A nanobody against an HD domain-containing protein from Pleosporales

The surface that this nanobody came to cover on its target, an HD domain-containing protein from Pleosporales, was mostly helical, with smaller contributions from a strand and a loop. It mixed aliphatic and aromatic side chains with polar and charged ones. The structures described here, and all effects on binding, were computed predictions rather than laboratory measurements.

Target sequence: MQTRILATITVPNTPSITAAIAYTREQVAPQTFNHVMRSWLIGMASVSRLPTSLTSSLDLEAFAVAAILHDLGWSHNADLVTHDKRFEVDGANAARAFLLEQGWDVDRAQKVWDAIVLHTIPSIAAHASLLTALVSTGVMTELASPDVTRDMFGPDLVQATQDEWEAINRDFPREGLKGHLNETLIGLCRSKPEGVYGTWVAGYGEKFLGGEGWVDKRKGVDLIEGLTRE

Starting nanobody sequence: QVQLQESGGGLVQAGGSLRLSCTYSGQSFSNYFVGWFRQAPGKERETVATILISNGFTQYADAVKGRFTISRDNAKDTVYLEMNSLKPEDTAVYYCASISLFSSSDDYDNWGQGTQVTVSS

Residues are numbered sequentially along each chain, without an antibody numbering scheme. Each variant was made from the best design so far, called the baseline. The first baseline was the starting nanobody, which had no reliable placement on the target.

The first variant combined L101→F and S105→I in the binder's CDR3 loop, where neither old residue had assignable contacts. The binder bearing them was predicted to underperform the baseline. Its placement remained uncertain, so contacts could not explain why this more hydrophobic loop fared worse. Both changes were dropped.

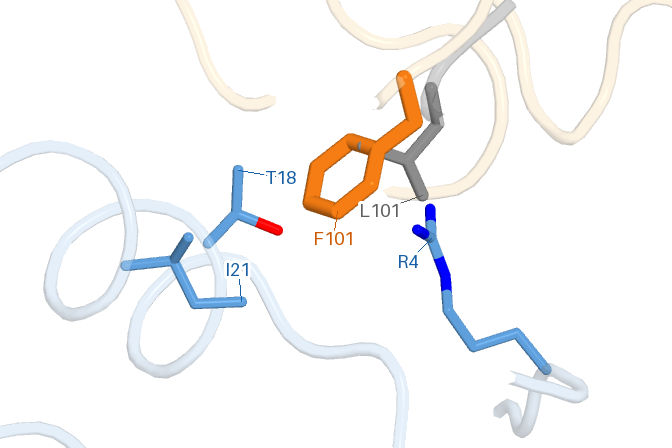
L101→F near target R4, T18 and I21, with the old binder laid onto the new pose, the old side chain gray, the new one orange and target residues blue. Here and below, any dashes link polar atoms that lie close in one sampled model; the text follows the consensus of the predictions, so the two can differ.

The next variant paired L101→I with S104→R, again at CDR3 positions without known partners. Swapping them in left a weaker predicted binder. The rebranched side chain and added positive charge produced no settled pose from which to infer a cause, and neither was kept.

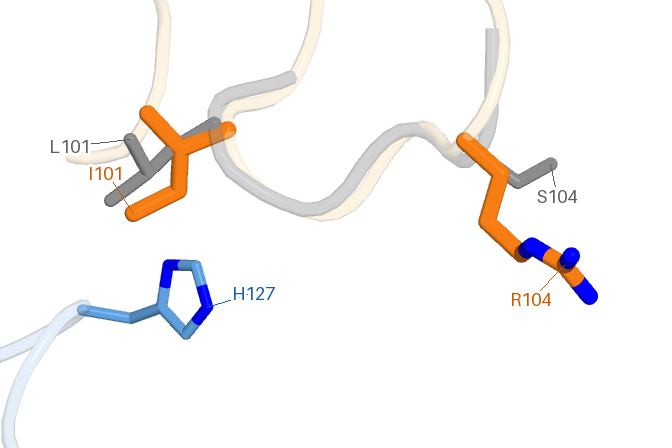
L101→I and S104→R with target H127, the old binder laid onto the new pose.

S103→W replaced a small CDR3 serine, whose contacts were also undefined. With this change the complex was expected to form less readily, and the baseline stood. No dependable interface emerged, although the bulky indole may have been hard to accommodate.

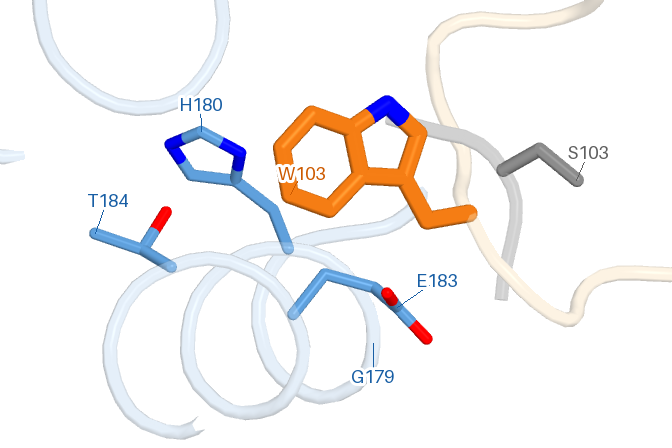
S103→W near target G179, H180, E183 and T184, the old binder laid onto the new pose.

F102→L exchanged the neighbouring aromatic ring, as yet without an assigned partner, for a smaller aliphatic group. The predicted result was a setback, and phenylalanine stayed. The ring seemed to contribute something, but the uncertain pose could not show what.

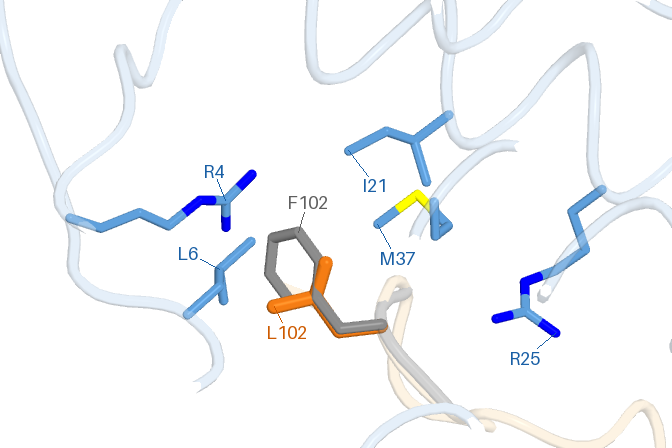
F102→L among target R4, L6, I21, R25 and M37.

Another variant joined L52→Y in CDR2 with S103→L in CDR3, neither old residue having defined contacts. The binder bearing them outperformed the baseline in the prediction, and both were carried forward. It now had a definite pose, in which Y52 hydrogen-bonded to target R4 and lay against target T18, while L103 made a backbone hydrogen bond to target R25. Tyrosine offers both a ring for packing and a hydroxyl that leucine lacks, which may have helped locate the binder, though the two changes were not tested separately here.

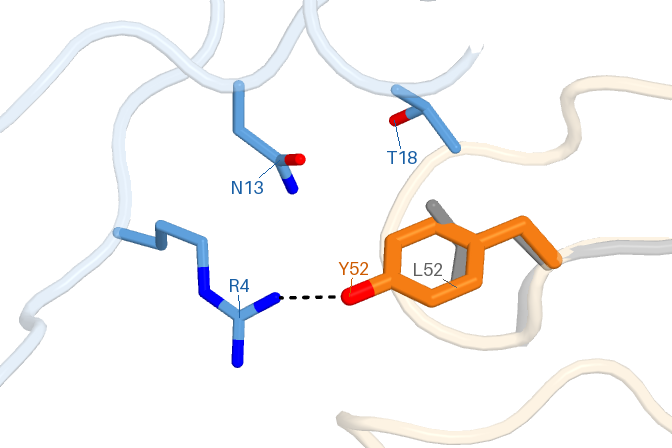
L52→Y near target R4, N13 and T18, the old binder laid onto the new pose.

F102→G removed the ring that, in this baseline, rested against target L6, I21 and M37. The swap left a far weaker predicted binder and was discarded. The defined pose disappeared, probably because glycine left that hydrophobic patch uncovered and made the loop more flexible.

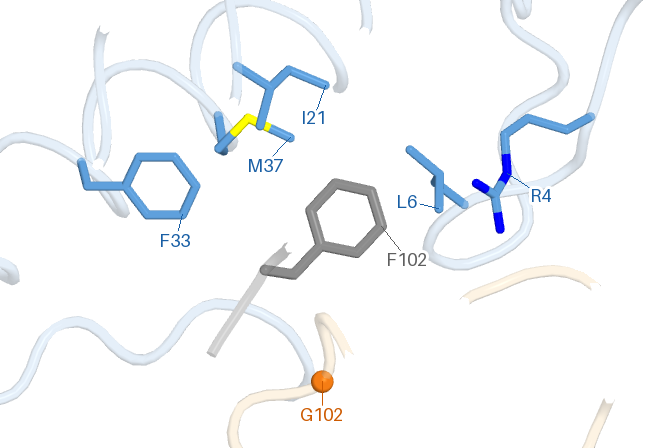
F102→G with target L6, I21, F33 and M37, the variant laid onto the earlier design's pose.

F33→L in CDR1 came together with S100→N in CDR3. The binder's F33 had packed against target T18, and S100 had a backbone hydrogen bond to target R25. With these changes the complex was expected to form more readily, and the variant became the baseline. L33 had no consistent contact, while N100 kept the backbone bond. Elsewhere, binder S30 and S105 gained backbone hydrogen bonds to target R4 and R25 respectively, and S104 met target P30. The benefit may have come from the loops settling differently, and could not be assigned to either change alone.

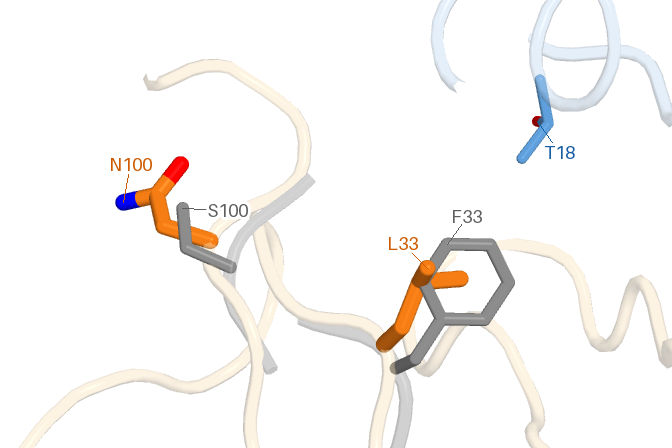
S100→N and F33→L, shown with target T18.

L101→W and F102→T altered adjacent CDR3 residues. L101 had touched target I21 and A22, and F102 had lain against target R4, L6, I21, M37 and F172. In the prediction this was a large setback, and the pair was rejected. The binder could no longer be placed reliably. Small, polar threonine was probably a poor substitute for the ring, though crowding by tryptophan may also have contributed.

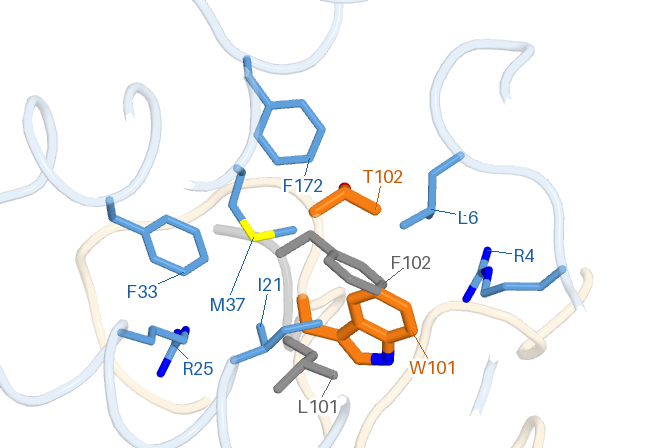
L101→W and F102→T with target L6, I21, R25, M37 and F172, the variant laid onto the earlier design's pose.

F57→R in CDR2 was combined with L103→R in CDR3. F57 had covered target P15, T18 and A19, while L103 had its backbone bond to target R25. The binder bearing both arginines was predicted to fall far below the baseline, which was retained. No clear pose survived. Charge on a largely nonpolar patch and repulsion near target R25 were both plausible causes.

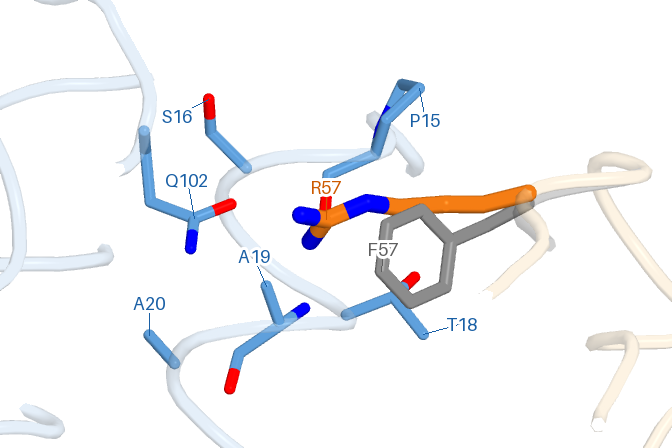
F57→R with target P15, T18, A19 and Q102, the variant laid onto the earlier design's pose.

L103→S restored the original serine, where leucine's only contact had been the backbone bond to target R25. The swap left a far stronger predicted binder, which became the baseline. Serine kept that bond, and the pose shifted. Binder L33 now touched target A22, and F57 reached target A22 and F98, while hydrogen bonds from S30 and Y52 to target R4 and from S54 to target Q2 were lost. A backbone bond needs no large side chain, so removing bulk probably allowed better seating. The earlier gain with L52→Y and S103→L may therefore have come despite the leucine.

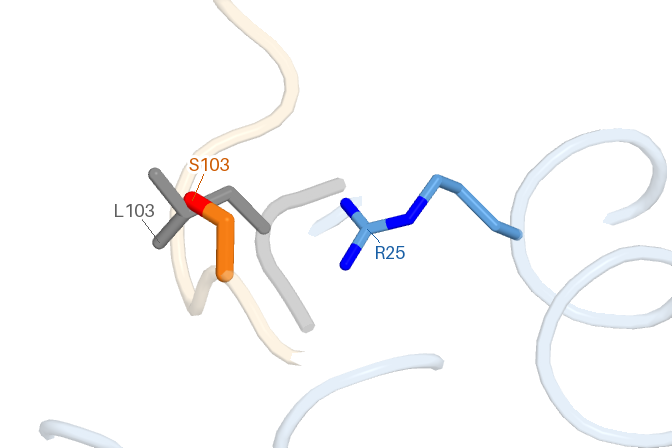
L103→S beside target R25.

N55→S shortened a CDR2 residue that had hydrogen-bonded to target T18 and the backbone of target P15. With serine the complex was expected to form more readily, and the change was kept. S55 only grazed target T18, so the contacts did not explain the gain. Possibly the asparagine's bonds had not repaid the cost of shedding water from its amide.

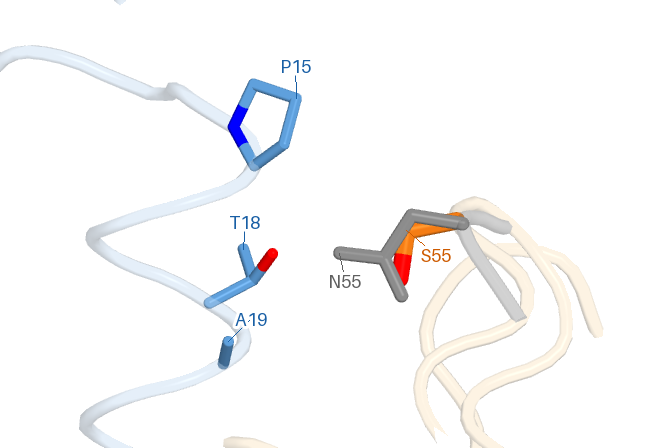
N55→S near target P15, T18 and A19.

F57→I replaced the ring that now lay across target A19, A22 and F98. The computed outcome was a large setback, and phenylalanine stayed. Isoleucine touched target P15 and A19 but not A22 or F98, although binder Q59 picked up contact with target A22. The shorter, branched side chain apparently could not span the alanines and reach the target's aromatic ring.

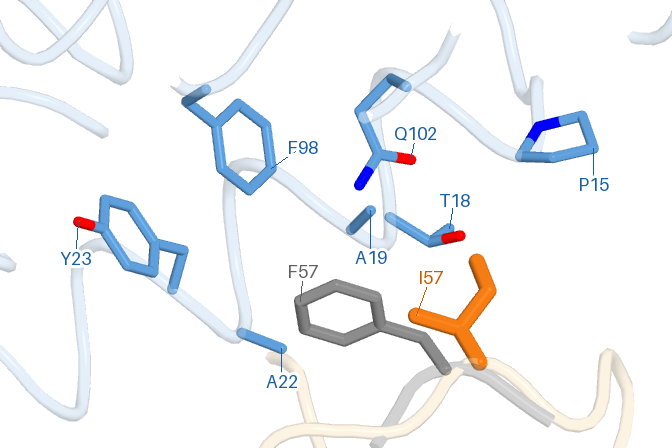
F57→I among target P15, A19, A22 and F98.

L101→I was next paired with S105→R. L101 had packed against target T18, I21 and A22, and both old residues made backbone hydrogen bonds to target R25. The binder bearing this pair was predicted to underperform the baseline and was set aside. Those local contacts all persisted. Elsewhere, binder L33 gained packing against target R25 and E26, and T50 a hydrogen bond to target E26. Binder F57 left target F98, however, and N31 and Q59 lost their hydrogen bonds to target R4 and A22. Either branching close to the backbone or added charge near target R25 might have nudged the binder into a poorer fit.

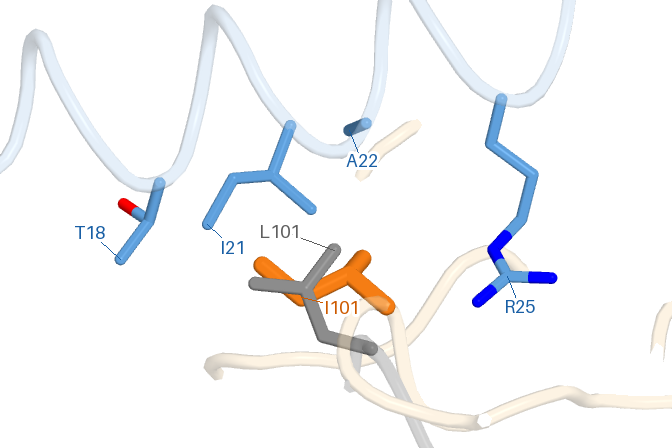
L101→I beside target T18, I21, A22 and R25.

Y52→L and N100→K changed a tyrosine resting on target T18 and an asparagine that only brushed target R25. Swapping them in left a weaker predicted binder, so neither was adopted. The new residues made much the same contacts, and binder F57 and Q59 both gained contact with target Y23. This did not account for the decline, though the loss of the ring or a lysine near the target's arginine could have been unfavourable.

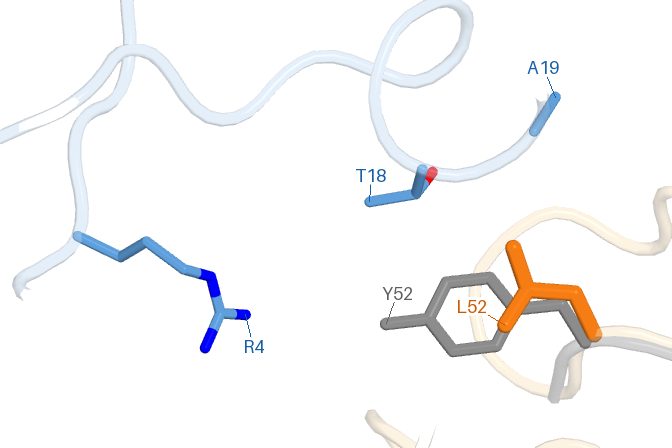
Y52→L near target R4, T18 and A19.

D106→E lengthened an acidic CDR3 residue lying against target P30. The complex was expected to form about as readily as before, and the baseline kept aspartate. Glutamate preserved both the charge and the contact, suggesting room for an extra methylene but no benefit from it.

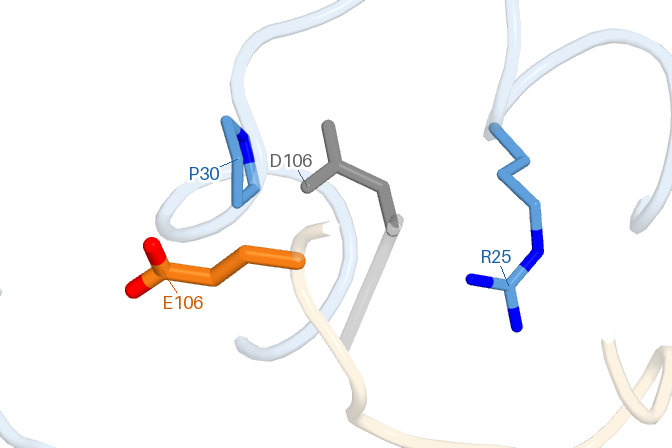
D106→E near target R25 and P30.

F102→M put a flexible chain in place of the ring that contacted target R4, L6 and I21. The prediction was a large setback, and the change was dropped. Methionine touched the same residues, while binder Q59 gained contact with target Y23 and Y108 a hydrogen bond to target E26. Reaching the same partners was apparently not enough. Together with the leucine and glycine variants, this suggested that the patch favoured a broad, rigid aromatic face.

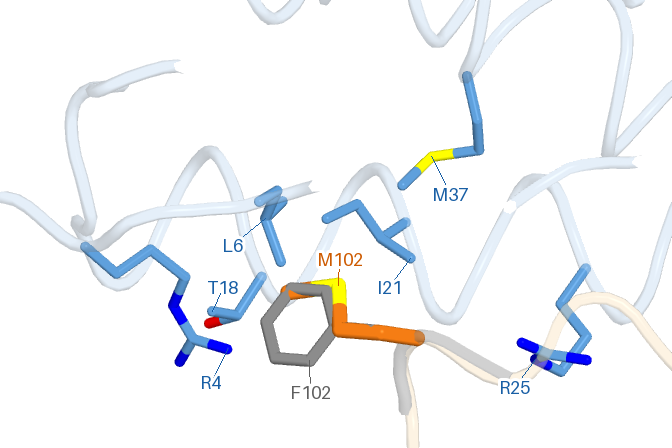
F102→M among target R4, L6, I21 and M37.

The best design overall was the baseline established by N55→S. It carried F33→L, L52→Y, N55→S and S100→N, with position 103 returned to serine. It was predicted to bind far better than the starting nanobody, and its interface was modelled with confidence.

Final nanobody sequence: QVQLQESGGGLVQAGGSLRLSCTYSGQSFSNYLVGWFRQAPGKERETVATIYISSGFTQYADAVKGRFTISRDNAKDTVYLEMNSLKPEDTAVYYCASINLFSSSDDYDNWGQGTQVTVSS

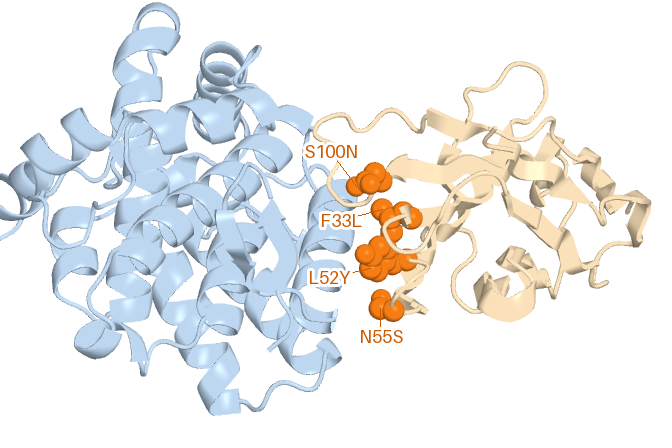
The whole final complex, with the target pale blue, the binder pale orange and the side chains that differ from the start as orange spheres.

The predictions favoured a binder with two aromatic anchors, F102 against target R4, L6 and I21, and F57 across target A19, A22 and F98. Binder L101 covered target T18, I21 and A22, supported by Y52 on target T18 and L33 on target A22. Leucine at 33 and 101, tyrosine at 52 and asparagine at 100 belonged to the preferred designs, but were only tested in paired changes. Polar recognition centred on target R25, which made backbone hydrogen bonds with binder L101, S103 and S105. Binder N31, Q59 and S104 added hydrogen bonds to target R4, A22 and N34 respectively.

Around these contacts, the predictions favoured small serines at binder positions 103 and 55, and accepted either acidic residue at 106. They disfavoured nonaromatic replacements at 57 or 102 and bulk at 103. Every variant that added arginine or lysine also lost predicted binding, although each carried a second change. On this surface, keeping the rings seated and the CDR3 backbone against target R25 appeared to matter more than accumulating hydrogen bonds elsewhere.